# Nanobody substitutions against a Streptomycetaceae protein-tyrosine-phosphatase

The nanobody covers a mostly helical surface of this phosphatase, where small nonpolar side chains lie among acidic and polar ones, bordered by loops. All structures and outcomes here are computed, and none rests on a binding measurement.

Target sequence (possibly one domain of the protein): MFRHPKRHRILVVCLGNHNRSPLAAAVLAHTGGEKVEVRSAGLRERHVGGPAHSNAIRAAEDAGYDIRDHRAVKVNHRMLDWADAVLAMDHAVLAELRTMADGTPAAGKLDLYVSGEDVPDPWESDYAAYQVCVDTIQAGAVRHLPDLEN

Starting nanobody: QVKLEESGGGSVQAGGSLRLSCAASGHTSIRFIMGWFRQVPGKEREGVARINNGDGGTWYADSVRDRFTISQDNAKNTVYLQMNSLKLEDTAIYYCTLLLVDLERDGKVTYVWGQGTQVTVSS

Predicted complex (target, then binder):
């Protein structure tokens, strides 16, 4: 048996890698299956090494995803180099990634997760905000997975 | 200008039934998800039920599973929530929701909330 074909590598980035990007990574990995390899990261160190927010874990579980083993990491240039596509959860994150990637090949990899819009940050909001976040992430996933039929 | 019109709320004794309706208008998307959230007094909002028009898939909160049924009328862009065996703790404002996905317009996602309808369950 020979090596597997190279999978499409997706890096999803939010501010803290605590709420939105772990959810998006789980959704993309589930939807893309063996065709993708998905990782997530954050711009800030605040949550590094910690799990996703308890409401994010709960909302993921309710939707059929398991992110309990997630541990937050801060984005770096090796991660940008690893990825084929880098998806920012909102415009502010995208702007910082553009600054970080300026003058490198990674600058050509950057996109918003939801076309033209922010995925709202449910931080310090109620559980319903996390459920809306998961719904939005699921709706936005299809356009990043080019081999999907429909 | 997407619009949601909710109806069917009201008062009922515990053990009774109510049927909520929500009609969506002002959109032409062929892919959307409709559903219901509720807010029980003194508690956070929570999702109740959702239905995907594309694959017909449904989702229910554990607290309402087997008592509530979500359904849709294909011709009218209307969803229904049949609420059976109602309990005192089901007393809440129920909000219809609509999530639109426009794959032909850059995958734009729009999330719309209704104004809410009161359901009151008494003993």
């Amino acid at each position: 048996m020979f090596r597997h074909p190279k999978r499409h590598r997706i890096l999803v980035v939010c501010l803290g890698n605590h709420n939105r990007s772990p959810l998006a990574a789980a959704v993309l990995a589930h939807t893309g299956g063996e065709k993708v390899e998905v990782r997530s990261a954050g711009l800030r160190e605040r949550h590094v090494g910690g799990p996703a927010h308890s409401n994010a874990i709960r909302a993921a579980e309710d939707a059929g995803y398991d992110i309990r083993d997630h541990r937050a990491v801060k984005v770096n240039h090796r991660m940008l180099d690893w990825a084929d596509a880098v998806l920012a959860m909102d415009h502010a994150v995208l702007a910082e990634l553009r600054t970080m990637a300026d003058g490198t090949p990674a600058a050509g990899k950057l996109d918003l997760y939801v076309s033209g819009e922010d995925v709202p940050d449910p931080w310090e909001s109620d559980y319903a905000a996390y459920q809306v976040c998961v719904d939005t992430i699921q709706a936005g996933a299809v356009r990043h997975l080019p081999d999907l039929e429909n | 200008q997407v619009k949601l019109e909710e109806s069917g709320g009201g008062s009922v004794q515990a053990g009774g039934s109510l049927r909520l309706s929500c009609a969506a208008s002002g959109h032409t998307s062929i892919r959307f998800i409709m559903g219901w959230f509720r807010q029980v007094p003194g508690k956070e909002r929570e999702g109740v039920a959702r239905i995907n028009n594309g694959d017909g898939g449904t989702w229910y909160a554990d607290s309402v599973r087997d008592r509530f049924t979500i359904s849709q009328d294909n011709a009218k862009n209307t969803v229904y929530l049949q609420m059976n065996s109602l309990k005192l703790e089901d007393t809440a404002i129920y909000y219809c929701t609509l999530l639109l996905v426009d794959l032909e317009r850059d995958g734009k996602v729009t999330y719309v909330w209704g104004q809410g309808t009161q359901v009151t369950v008494s003993s």

Numbering is sequential along each chain and follows no antibody scheme. Substitutions are always in the binder, and each candidate is compared with the working design, the best so far.

## Candidate 1: I33F

Relative to the starting design, I33F is predicted to bind better. In CDR1, I33 has no consistent contact, whereas F33 lies against target D135 and Q138, and its neighbour F32 now meets target Q138 and A139. The larger ring seems to bring the loop onto the helix, outweighing framework E44's lost contacts with target R58 and Y127. I33F is carried forward.

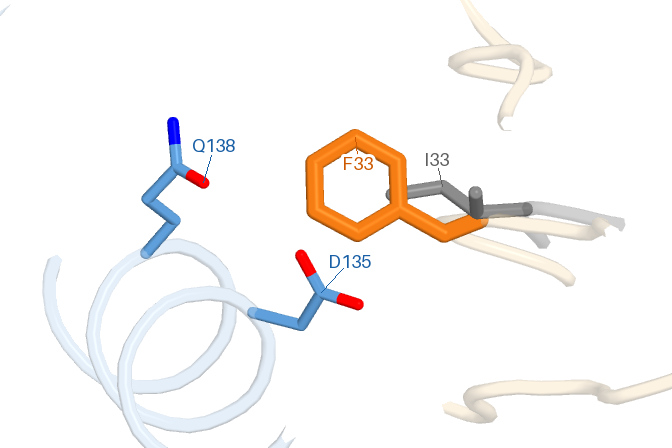
I33F beside target D135 and Q138, with the old side chain gray, the new one orange and target residues blue in all close-ups. The close-ups each come from a single predicted structure, whose polar contacts are dashed; some don't hold up in repeat predictions, and the text doesn't count them.

## Candidate 2: F32Y

Predicted affinity for the F32Y variant drops sharply. F32 in CDR1 rests on target Q138 and A139, and with tyrosine the complex cannot be modelled reliably. The added hydroxyl may be too bulky or polar for this spot.

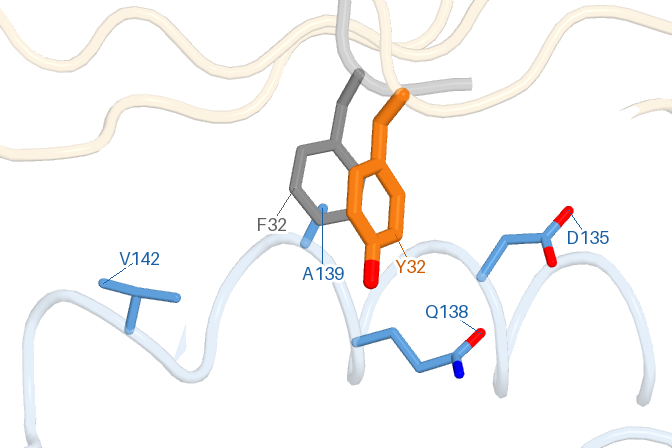
F32Y with target D135, Q138, A139 and V142.

## Candidate 3: Y111N

Y111N is expected to be very detrimental to binding. Y111 in CDR3 covers target V132 and D135 and hydrogen bonds to D135. The variant has no dependable pose, perhaps because asparagine is too short to do either job.

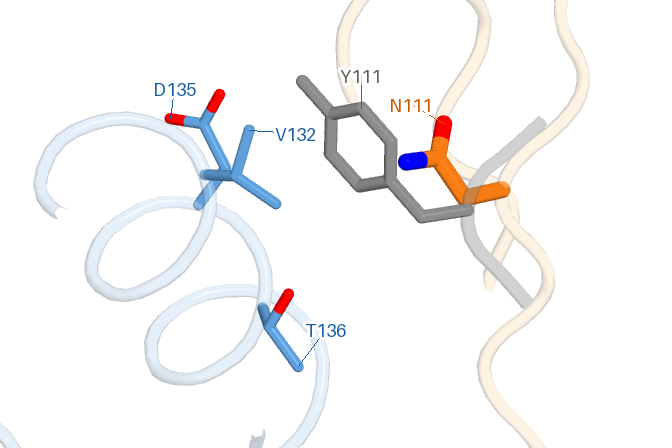
Y111N with target V132, D135 and T136.

## Candidate 4: G107Y and V109I

When G107Y and V109I are introduced into CDR3, predicted binding improves. G107 has no lasting contact, while Y107 lies on target V142 and R143. I109 keeps valine's contacts with target V114 and A139 and adds T136, although binder K108 eases off target E117. Both substitutions bury more surface, so neither can take sole credit. Both join the working design.

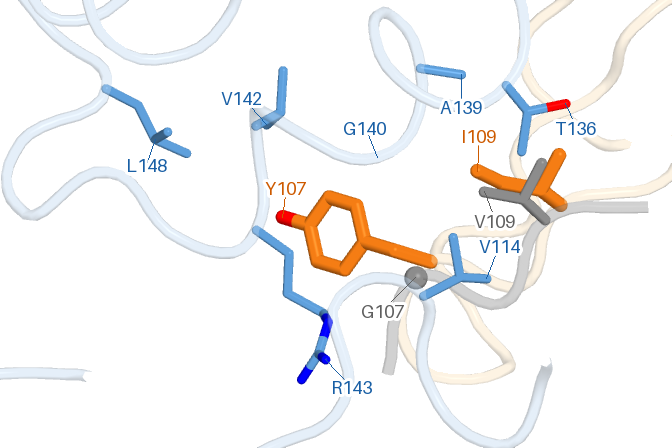
G107Y and V109I with target V114, T136, A139, G140, V142 and R143.

## Candidate 5: R50L and Y107R

Relative to the working design, R50L with Y107R is predicted to bind far worse. No credible pose emerges. Leucine cannot replace the salt bridge from R50 in CDR2 to target D135, and arginine at 107 removes the ring from target V142 and R143. This pair alone cannot show which matters more.

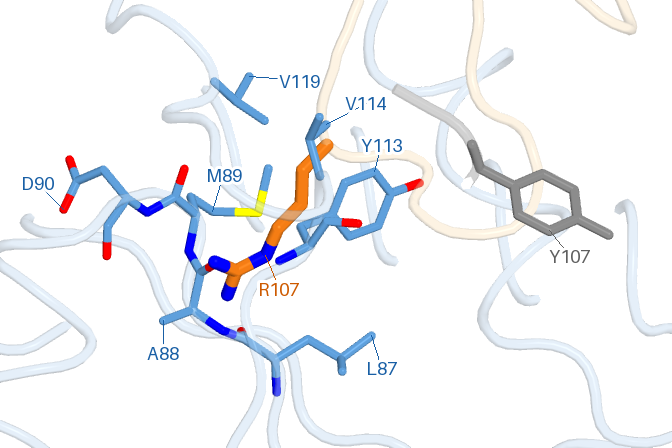
Y107R, with the variant laid onto the earlier design's pose, and target residues including Y113, V114 and V119.

## Candidate 6: W59H and L99S

Predicted affinity for the W59H and L99S variant falls steeply. W59 in CDR2 rests against target D62, and L99 in CDR3 against target D135 and A139. Both replacements are smaller and more polar, and the binder's placement becomes uncertain. Lost packing at either site could be responsible.

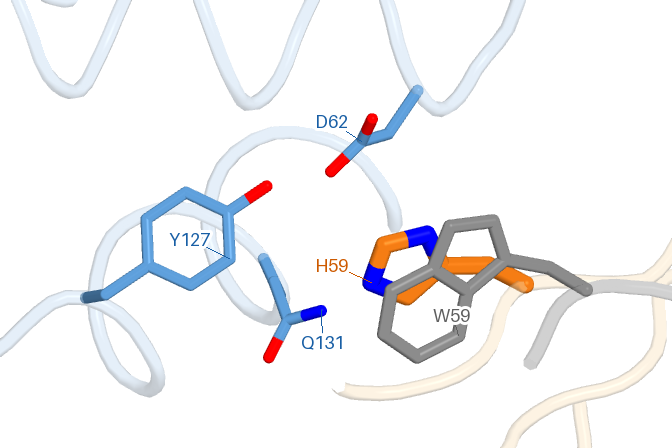
W59H with target D62, Y127 and Q131.

## Candidate 7: F33D

F33D is expected to do great harm to binding. Aspartate keeps none of the ring's contacts with target D135 and Q138, and the pose shifts. Binder F32 also leaves target Q138 and A139, and binder D106 leaves target S115. A short acid beside D135 plausibly adds repulsion to the loss of packing.

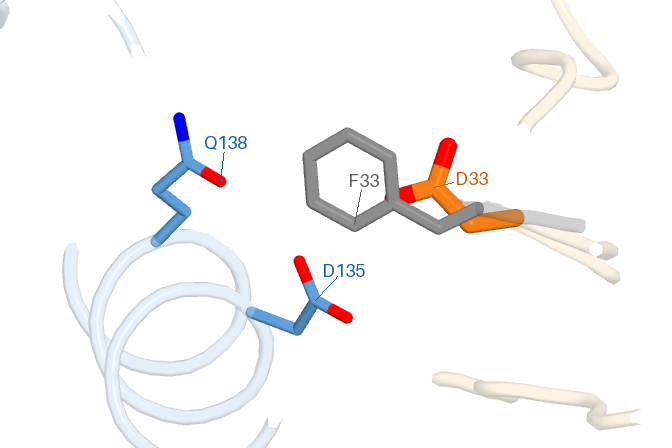
F33D with target D135 and Q138.

## Candidate 8: Y111K

When Y111K is introduced, predicted binding is greatly weakened. Lysine could in principle pair with target D135, yet the model finds no reliable arrangement. A flexible positive chain appears unable to replace a ring that covers target V132 while holding a hydroxyl against D135.

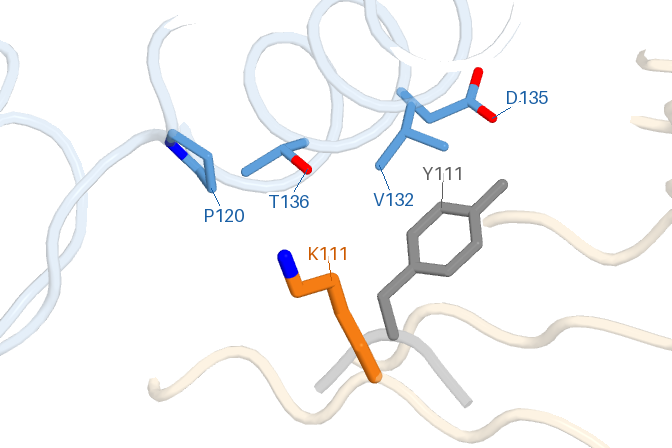
Y111K with target P120, V132, D135 and T136.

## Candidate 9: Y107R

Relative to the working design, Y107R is predicted to bind about the same. Arginine gives up target V142 but still lies along target R143, while binder V101 loses its contact with target A139. Its long chain may supply enough packing despite the like charge. This points to R50L as the main liability in candidate 5. The working design keeps Y107.

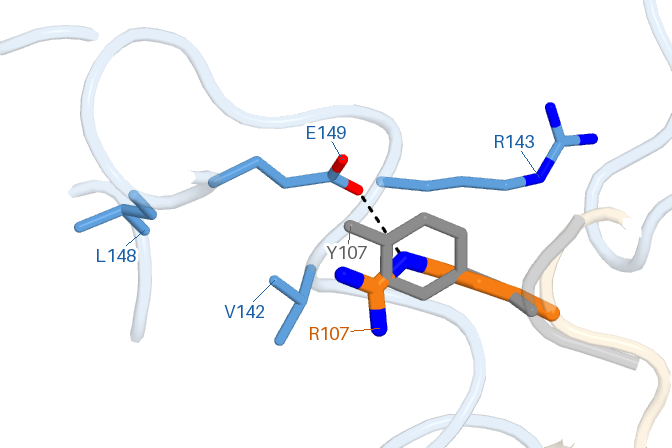
Y107R with target V142, R143, L148 and E149.

## Candidate 10: I109K

Predicted affinity for the I109K variant goes down heavily. I109 sits on a largely nonpolar patch formed by target V114, T136 and A139, and lysine leaves no trustworthy pose. Burying a charge there is probably costly.

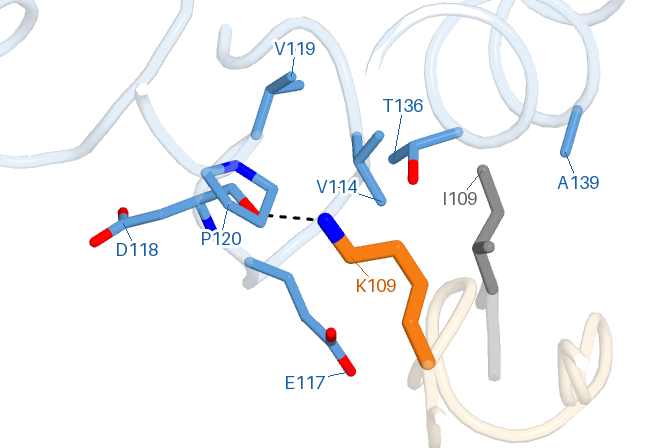
I109K with target V114, T136, A139 and nearby E117 and D118.

## Candidate 11: G54L

G54L is expected to be beneficial for binding. Neither glycine nor leucine at this CDR2 position makes a persistent target contact. Elsewhere, binder F32 reaches target V142 and binder D106 forms a salt bridge with target R143, while binder V101 draws back from target A139. The effect seems indirect, and the contacts do not reveal its cause. G54L is carried forward.

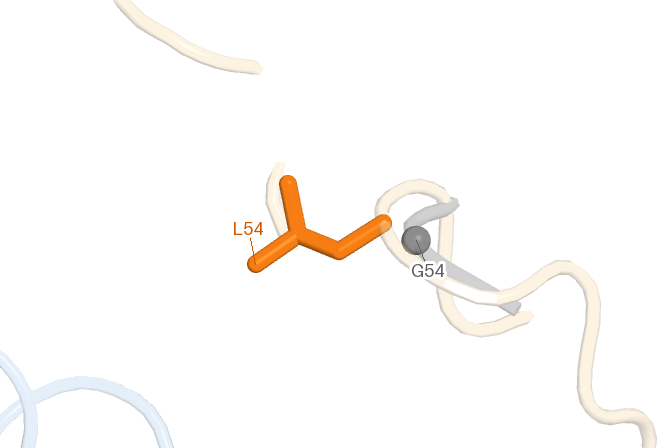
G54L, with no target residue close enough to be drawn.

## Candidate 12: F32Y

When F32Y is introduced into this newer working design, predicted binding is weakened. Y32 stays on target Q138 and A139 but loses V142, and binder E44 comes close to the like-charged target D126. The penalty is milder than in candidate 2, but both suggest that the site prefers a ring without a hydroxyl.

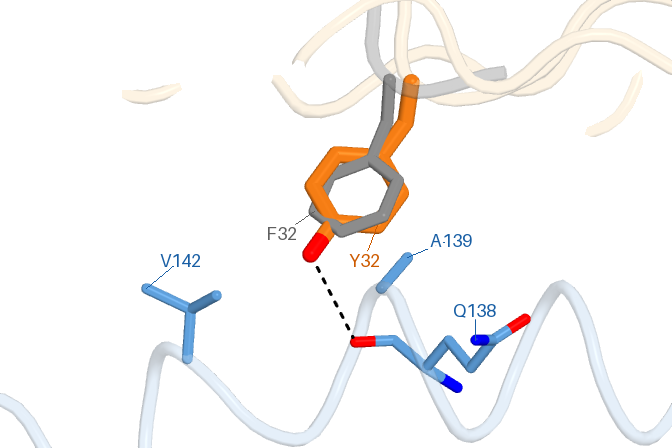
F32Y with target Q138, A139 and V142.

## Candidate 13: Y107E

Relative to the working design, Y107E is predicted to bind worse. Glutamate touches target R143 without forming a salt bridge, and misses V142. Binder D106 loses its R143 salt bridge and its packing against target S115, and binder F32 comes off V142. Since arginine is tolerated here, side-chain size may count for more than a complementary charge.

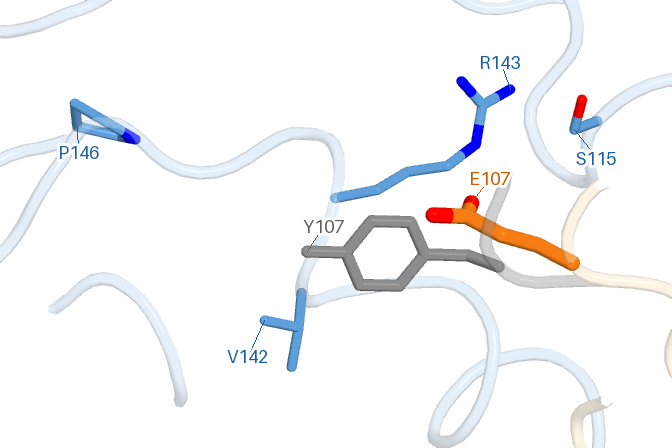
Y107E with target S115, V142, R143 and P146.

## Candidate 14: Y107E and K108Y

Predicted affinity for the Y107E and K108Y variant is much lower. The losses seen with Y107E alone recur. In CDR3, K108 only grazes target E117, whereas Y108 packs against it and hydrogen bonds to it. Even so, the pair fares worse than Y107E alone, which the contacts do not explain. Removing a positive charge near E117 may contribute.

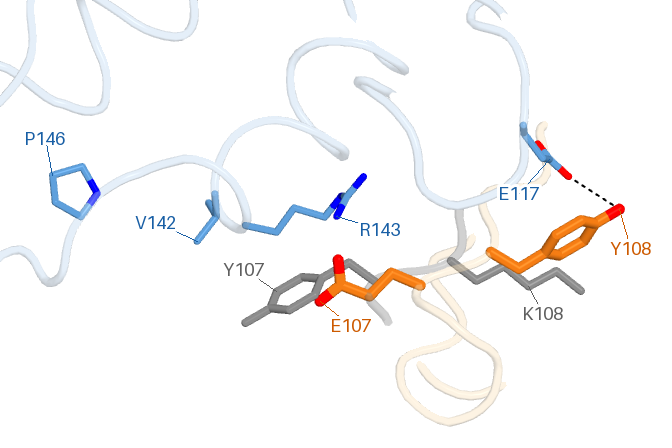
Y107E and K108Y with target E117, V142, R143 and P146.

## Candidate 15: F32E and L99V

F32E with L99V is expected to be detrimental to binding. E32 retains only target A139, giving up Q138 and V142, and the shorter V99 hardly reaches target D135 and A139. New contacts from binder R50 to target Q138 and binder V101 to A139 apparently fail to compensate. Both substitutions thin the packing, and their shares cannot be separated.

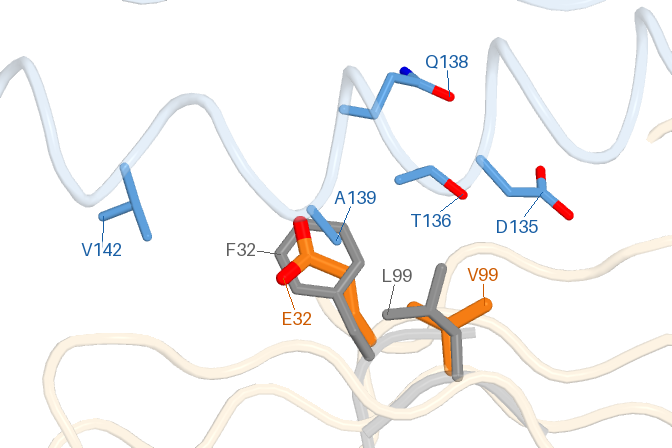
F32E and L99V with target D135, T136, Q138, A139 and V142.

## Candidate 16: V101M and Y107S

When V101M and Y107S are introduced, predicted binding is severely weakened. In CDR3, M101 skims target A139 just as valine does. S107 holds neither target V142 nor R143, and binder F32 also loses V142. The small serine is the more obvious suspect, though methionine's part is not isolated.

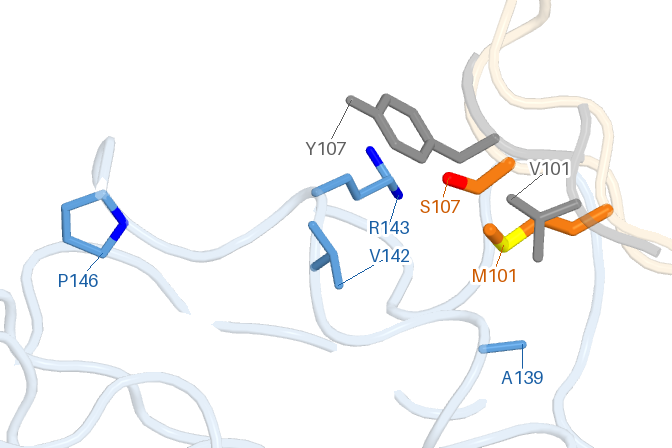
V101M and Y107S with target A139, V142, R143 and P146.

## Candidate 17: R50Q and Y111F

Relative to the working design, R50Q with Y111F is predicted to bind much worse. Q50 offers target D135 a hydrogen bond in place of the salt bridge, and F111 keeps target V132 but no longer engages D135. Binder D106 also loses its salt bridge to target R143. Weakening two partners of D135 at once plausibly explains the drop, without singling out either.

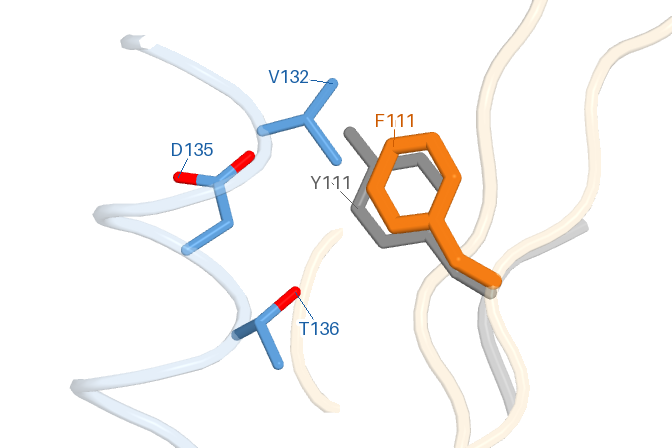
Y111F with target V132, D135 and T136.

## Candidate 18: Y111N

Predicted affinity for Y111N on the current working design plunges, as in candidate 3. This time a pose is available, in which N111 only brushes target V132 and has no contact with D135. Binder D106 also loses packing on target S115 and its salt bridge to R143. Tyrosine's reach seems to help seat the rest of CDR3.

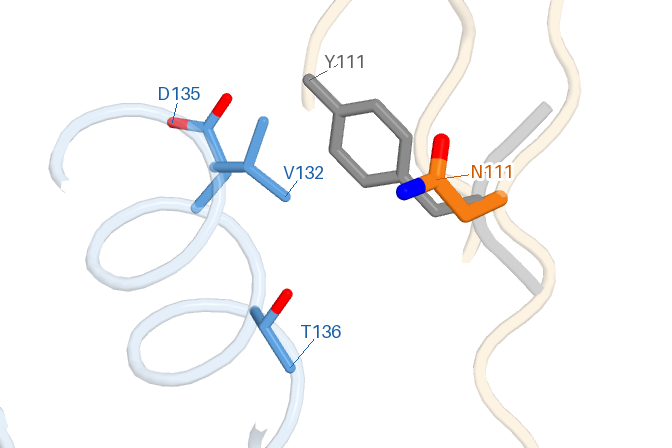
Y111N with target V132, D135 and T136.

## The resulting design

The best design overall is candidate 11, which carries I33F, G54L, G107Y and V109I. It is predicted to bind far better than the starting nanobody, and its interface is modelled with confidence.

Final sequence: QVKLEESGGGSVQAGGSLRLSCAASGHTSIRFFMGWFRQVPGKEREGVARINNLDGGTWYADSVRDRFTISQDNAKNTVYLQMNSLKLEDTAIYYCTLLLVDLERDYKITYVWGQGTQVTVSS

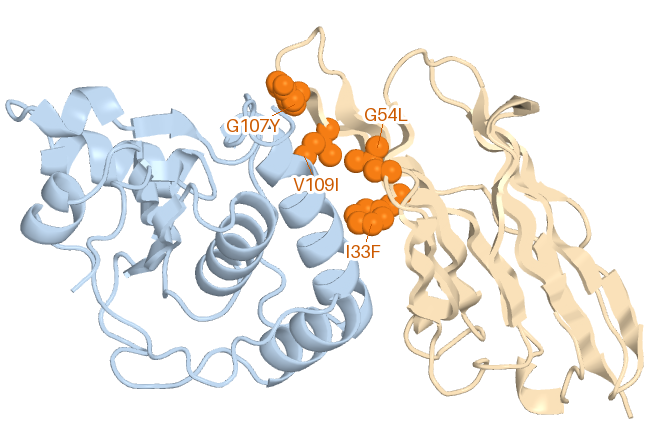
The whole final complex, with the target pale blue, the binder pale orange and side chains that differ from the start as orange spheres.

## What this target wants from a binder

The predictions favor a binder that covers the target helix from V132 to R143, centred on D135. That aspartate takes a salt bridge from binder R50, a hydrogen bond from Y111, and packing from F33 and L99. Every candidate that alters R50 or Y111 is predicted to bind far worse, though R50 is only changed alongside another position.

Further along, the models favor phenylalanine at binder position 32, over target Q138, A139 and V142, and a branched nonpolar residue at 109, over target V114, T136 and A139. Position 107 suits a large side chain against target R143, with tyrosine and arginine about equal. Leucine at 54 appears to help indirectly.

At the margins, binder D106 pairs with target R143 and S115, and binder W59 rests on target D62. Framework R45 pairs with target D126, and framework F37 covers target A128 and Q131. Of these, only W59 is varied, and never alone.

The predictions argue against a hydroxyl on the ring at 32, an acid at 33 or 107, and lysine at 109 or 111. They also disfavor shortening the side chains that pack on the helix, even when the replacement could form a hydrogen bond or offer an opposite charge.